Antibody Fv variants against a Psychrobacter DUF2158 protein

The target was a DUF2158 domain-containing protein from Psychrobacter, or possibly one domain of it, with this sequence: MTNLKLKRPIKVGTQWTHKKQGMVCEILEIWINTQGQAVIESVDENNELSTDSVSSFINNYRKG

The site comprised strand residues Q15, G22, M23, V24, E26, L28, V43, D44, N47, E48 and L49, and loop residues K20, Q21, E45 and N46.

The binder was an antibody Fv with this starting sequence: VH: QVQLVQSGAEVKKPGASVKVSCKASGYTFTSHYINWMRQAPGQGLEWMGWIDSYNGETKYADKFQGRVTFTLDTSISTAYMELSRLRSDDTAVYYCARPDGFFYGFAYWGQGTLVTVSS VL: DVVMTQSPLSLPVTLGQPASISCRSSQSVQLSRSFTALHWYLQKPGQSPQLLIYKVSNRYSGVPDRFSGSGSGTDFTLKISRVEAEDVGVYYCMQNIGSPATFGQGTKLEIK

Binder residues are marked HC (heavy chain) or LC (light chain) and numbered sequentially along each chain; unmarked residues belong to the target. Each trial added mutations to the parent, the best design up to that point. All structures and binding changes were predicted computationally, and none was confirmed by measurement.

In trial 1, following HC W50Y/LC L31V, predicted binding was greatly reduced. HC W50 had hydrogen-bonded to E48 and rested against it, while LC L31 had contacted the hydrophobic L28 and V43. The variant could not be placed reliably on the target. Both replacements were smaller and may have fallen short of these partners, but their effects were not separated.

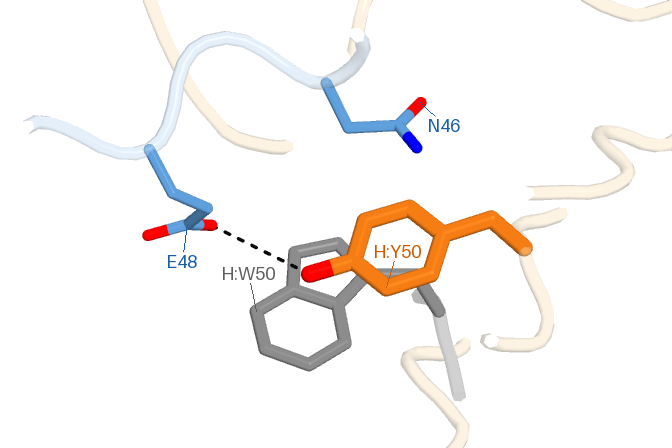
HC W50Y near target N46 and E48, with the old side chain gray, the new one orange and target residues blue. Here and below, any dashes link polar atoms that lie close in one sampled model; the description keeps to bonds found in a majority of the models.

In trial 2, HC Y33A/Y104H lost to the parent on predicted affinity. HC Y33 had lain against M23, D44, E45 and N46, hydrogen-bonding to D44 and, through its backbone, to E45. HC Y104 had also leaned on E45. No dependable complex emerged. Alanine lacks both the ring and the hydroxyl, a plausible cost, although the histidine may have contributed.

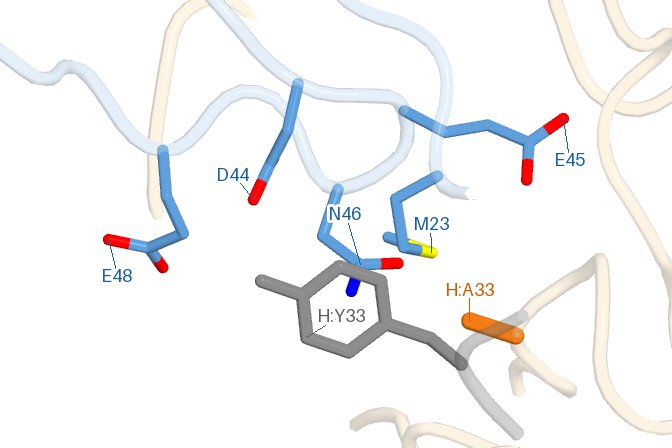
HC Y33A with target M23, D44, E45, N46 and E48.

In trial 3, HC Y33R/LC K55Q was expected to bind far less avidly than the parent. Its binding geometry was uncertain. Arginine might seem suited to the acidic D44 and E45, but it probably could not reproduce the flat packing surface of HC Y33. The accompanying mutation removed a positive charge at LC K55, which had only grazed E26, so neither change could be blamed alone.

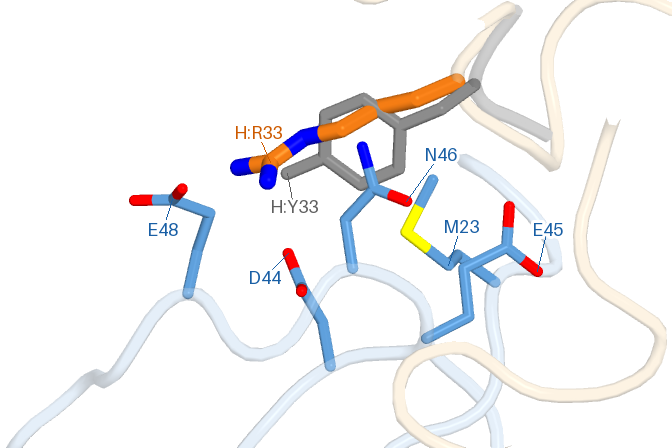
HC Y33R overlaid on the parent's pose, with target M23, D44, E45, N46 and E48.

In trial 4, following HC Y54S, computed binding was reduced. The tyrosine had rested against Q21 in a target loop. The variant gave no trustworthy structure, but serine was probably too small to cover the glutamine as the aromatic ring had.

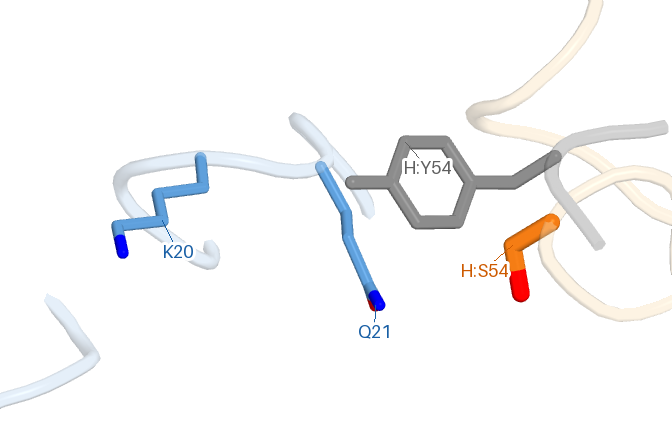
HC Y54S beside target K20 and Q21.

In trial 5, HC H32Y/P99H lost heavily to the parent on predicted affinity. Both original residues had pressed against E45, and HC H32 had also hydrogen-bonded to it. The new contacts could not be established. Enlarging both side chains may have crowded the glutamate and disrupted that bond.

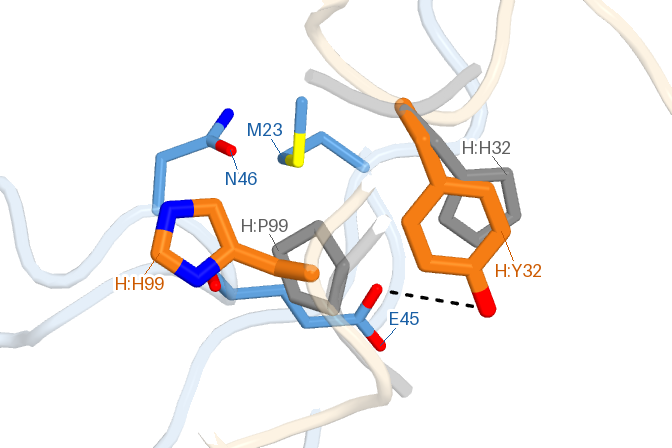
HC H32Y/P99H with target M23, E45 and N46.

In trial 6, HC H32Y/P99R was predicted to bind much less avidly than the parent. Arginine could in principle have paired with E45, replacing the proline's compact contact, but no convincing arrangement was found. Any benefit from the charge was apparently outweighed by the added bulk or the loss of the histidine.

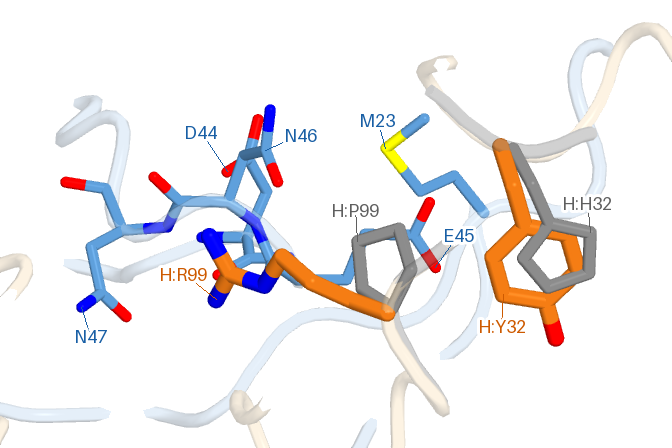
HC H32Y/P99R overlaid on the parent's pose, with target M23, D44, E45, N46 and N47.

In trial 7, following HC D52N, predicted binding was enhanced, and the variant became the parent. The aspartate had hydrogen-bonded to Q21, whereas the asparagine only brushed M23, so the contacts did not explain the gain. One possibility was that removing a negative charge eased the approach to an acidic site.

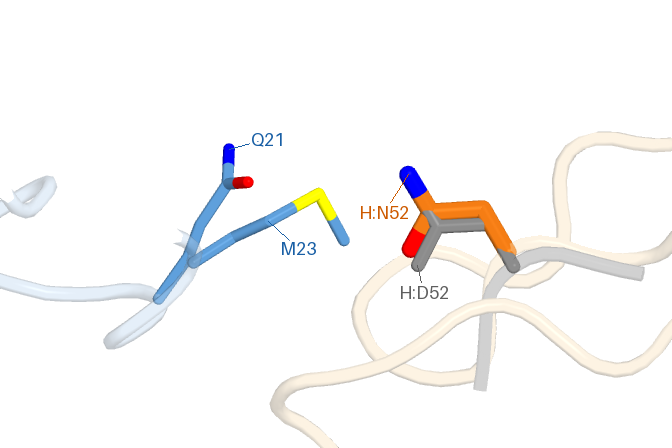
HC D52N near target Q21 and M23.

In trial 8, HC F106Y tied with the parent on predicted affinity and was not kept. Phenylalanine and tyrosine each made only marginal contact with N46, suggesting that the added hydroxyl found little to do.

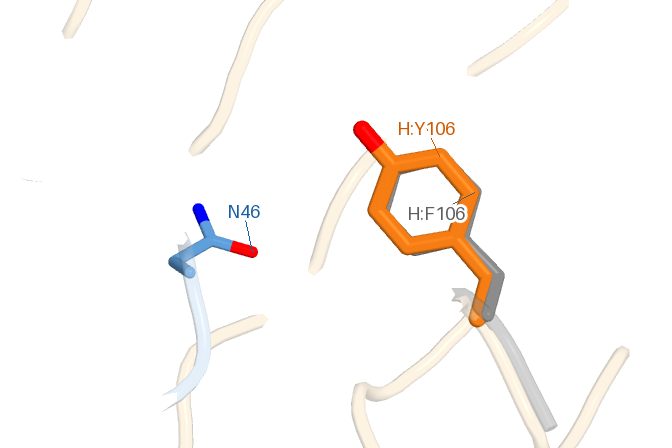
HC F106Y beside target N46.

In trial 9, HC H32Y alone was expected to bind far less avidly than the parent. This isolated the replacement of the histidine that had lain against E45 and hydrogen-bonded to it. The variant's placement was unreliable, but the longer tyrosine probably could not put its donor group in the same spot. This mutation could have accounted for trials 5 and 6, leaving the tolerance of HC P99 unresolved.

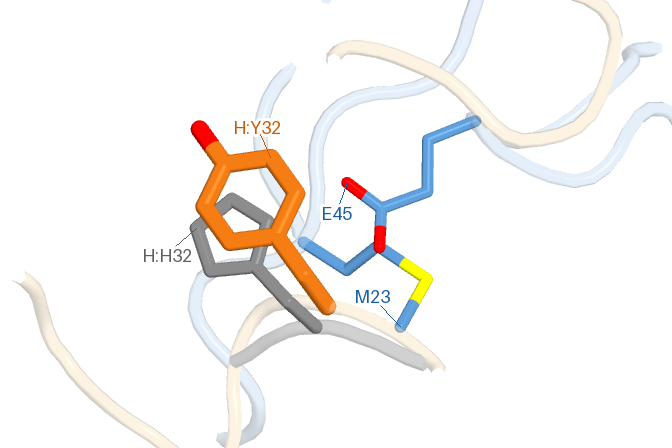
HC H32Y overlaid on the parent's pose, with target M23 and E45.

In trial 10, following HC F103T, modelled binding improved, and the mutation was carried forward. The phenylalanine, in CDR-H3, had spread across Q15, V24, C25, E26, V43, D44 and E45, while the threonine made no lasting contact. Its neighbours changed too: HC G101 gained a backbone hydrogen bond to Q15, HC Y104 also bonded to Q15, and HC P99 settled against N46, although HC F102 lost its contact with Q15. Removing a bulky ring from this largely polar patch may have let the rest of the loop fit better.

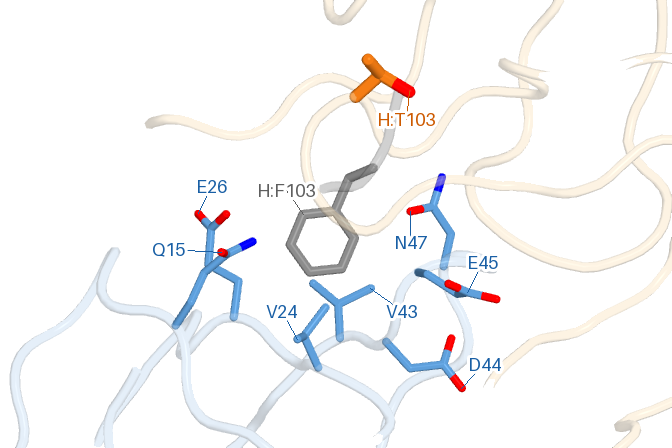
HC F103T with target Q15, V24, E26, V43, D44, E45 and N47.

In trial 11, HC Y104D fell far behind the parent on predicted affinity. The tyrosine had hydrogen-bonded to Q15 and E26, lain against D44 and E45, and bonded to N47 through its backbone. No reliable complex was obtained. Aspartate was probably too short to span these partners, and it would have brought a negative charge among acidic residues.

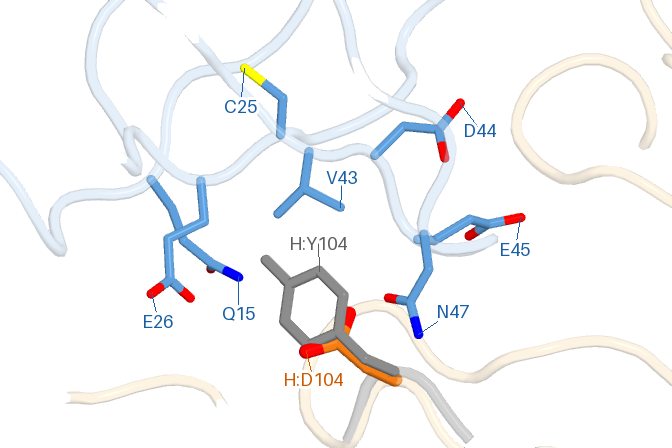
HC Y104D overlaid on the parent's pose, with target residues including Q15, E26, D44, E45 and N47.

In trial 12, HC H32Y/W50Q was predicted to bind much less avidly than the parent. The original rings had supplied packing and hydrogen bonds to E45 and E48, respectively, and what replaced those contacts was unclear. Since HC H32Y had been very costly alone, the result said little about the glutamine.

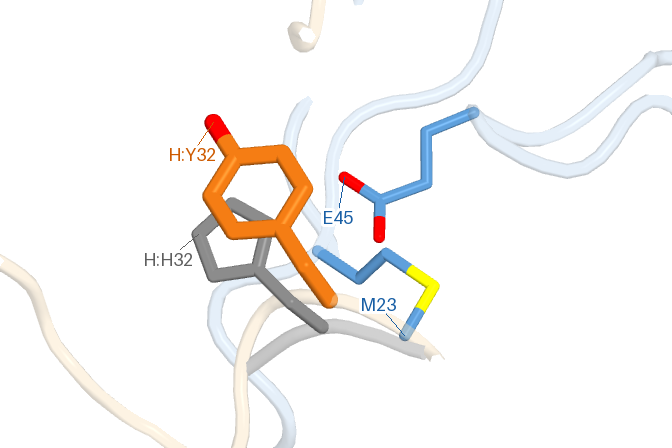
HC H32Y from this variant overlaid on the parent's pose, with target M23 and E45.

In trial 13, following HC G101A/F106Y, predicted binding was enhanced, and both mutations passed into the parent. HC A101 kept the backbone hydrogen bond to Q15 and added contact with V24, a suitable hydrophobic partner for a methyl group. HC Y106, like the phenylalanine, only skimmed N46. Together with the tie in trial 8, this suggested the alanine as the likelier contributor, though it was never tried alone and the gain belonged to the pair.

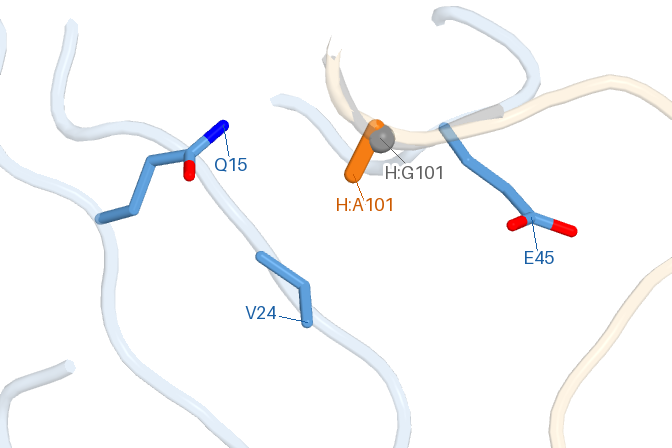
HC G101A with target Q15, V24 and E45.

In trial 14, HC H32W lost to the parent on predicted affinity by a wide margin. Tryptophan, like histidine, has a ring NH that could donate a hydrogen bond to E45, yet no credible binding geometry emerged. As with tyrosine, the larger ring probably could not fit while presenting its donor to the glutamate.

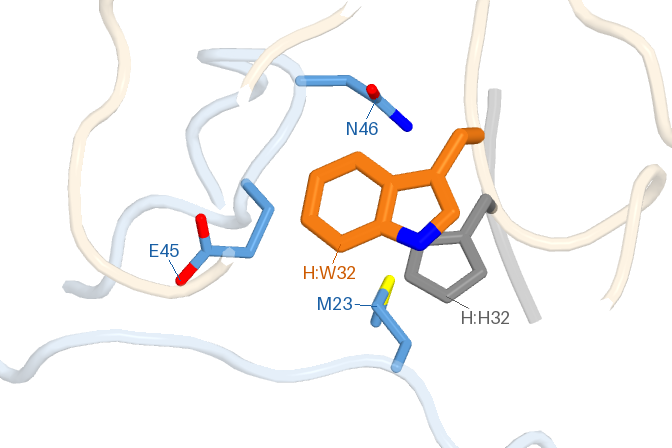
HC H32W with target M23, E45 and N46.

In trial 15, LC S99G was expected to bind about as well as the parent, which was retained. The serine, in CDR-L3, had scarcely reached E48, and the glycine had no persistent target contact. This peripheral side chain seemed to contribute little.

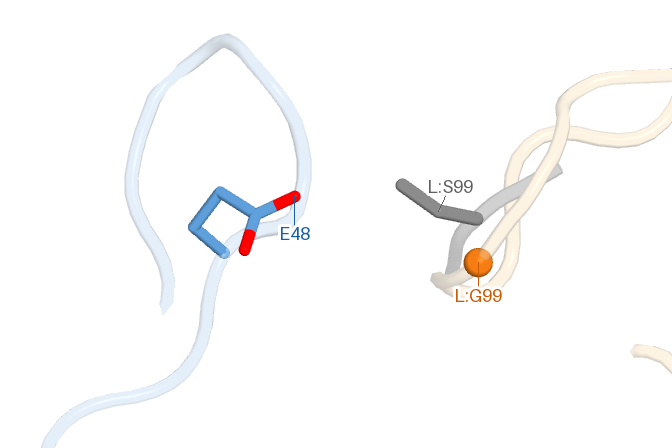
LC S99G near target E48.

In trial 16, following HC Y33M/N52Y, computed binding was reduced. HC M33 kept contact with M23 and N46 and the backbone bond to E45, but lost the hydrogen bond to D44 and the packing against D44, E45 and E48. HC Y52 hydrogen-bonded to Q21 and lay against Q21 and M23, where asparagine had barely reached M23. HC Y104 and LC G98 also gained backbone hydrogen bonds to N47, with HC Y104 resting against it. These additions apparently did not make up for the loss of HC Y33, though the two mutations were not separated.

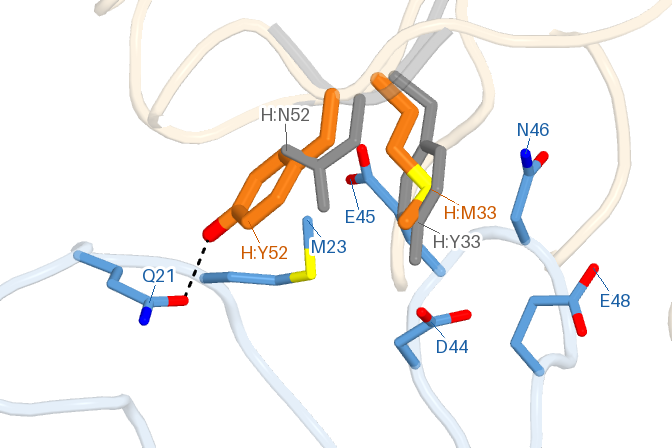
HC Y33M/N52Y with target Q21, M23, D44, E45, N46 and E48.

The best design overall came from trial 13 and carried HC D52N/G101A/F103T/F106Y. It was predicted to bind far better than the starting Fv, with a confidently modelled interface. Its sequence was: VH: QVQLVQSGAEVKKPGASVKVSCKASGYTFTSHYINWMRQAPGQGLEWMGWINSYNGETKYADKFQGRVTFTLDTSISTAYMELSRLRSDDTAVYYCARPDAFTYGYAYWGQGTLVTVSS VL: DVVMTQSPLSLPVTLGQPASISCRSSQSVQLSRSFTALHWYLQKPGQSPQLLIYKVSNRYSGVPDRFSGSGSGTDFTLKISRVEAEDVGVYYCMQNIGSPATFGQGTKLEIK

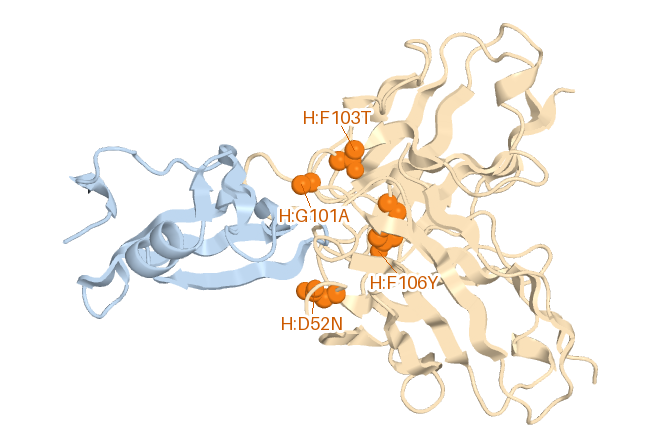
The whole final complex, with the target pale blue, the binder pale orange and side chains that differ from the start as orange spheres.

Overall, the predictions favored a binder that met the target's polar stretch from D44 to E48 with well-fitted rings capable of hydrogen bonding: HC H32 at E45, HC Y33 at D44 and E45, HC W50 at E48, and HC Y104 lying on D44 and E45 while bonding to Q15 and E26. Single mutations supported HC H32 and HC Y104, as well as the ring of HC Y54 against Q21, whereas HC Y33 and HC W50 were changed only alongside other residues. The final model also had hydrogen bonds from HC S31 to the Q21 backbone, HC N35 to N46 and LC N96 to N47, with nonpolar packing from HC P99, LC L31 and LC F35.

Around this core, the predictions favored a neutral amide at HC 52 and small side chains in CDR-H3, namely threonine at HC 103 and probably alanine at HC 101. They disfavored larger rings at HC 32, aspartate at HC 104, serine at HC 54, and every combination that replaced HC Y33, HC W50 or HC P99, even those offering arginine to the acidic site. Fit appeared to matter more than how much of the target any one side chain touched.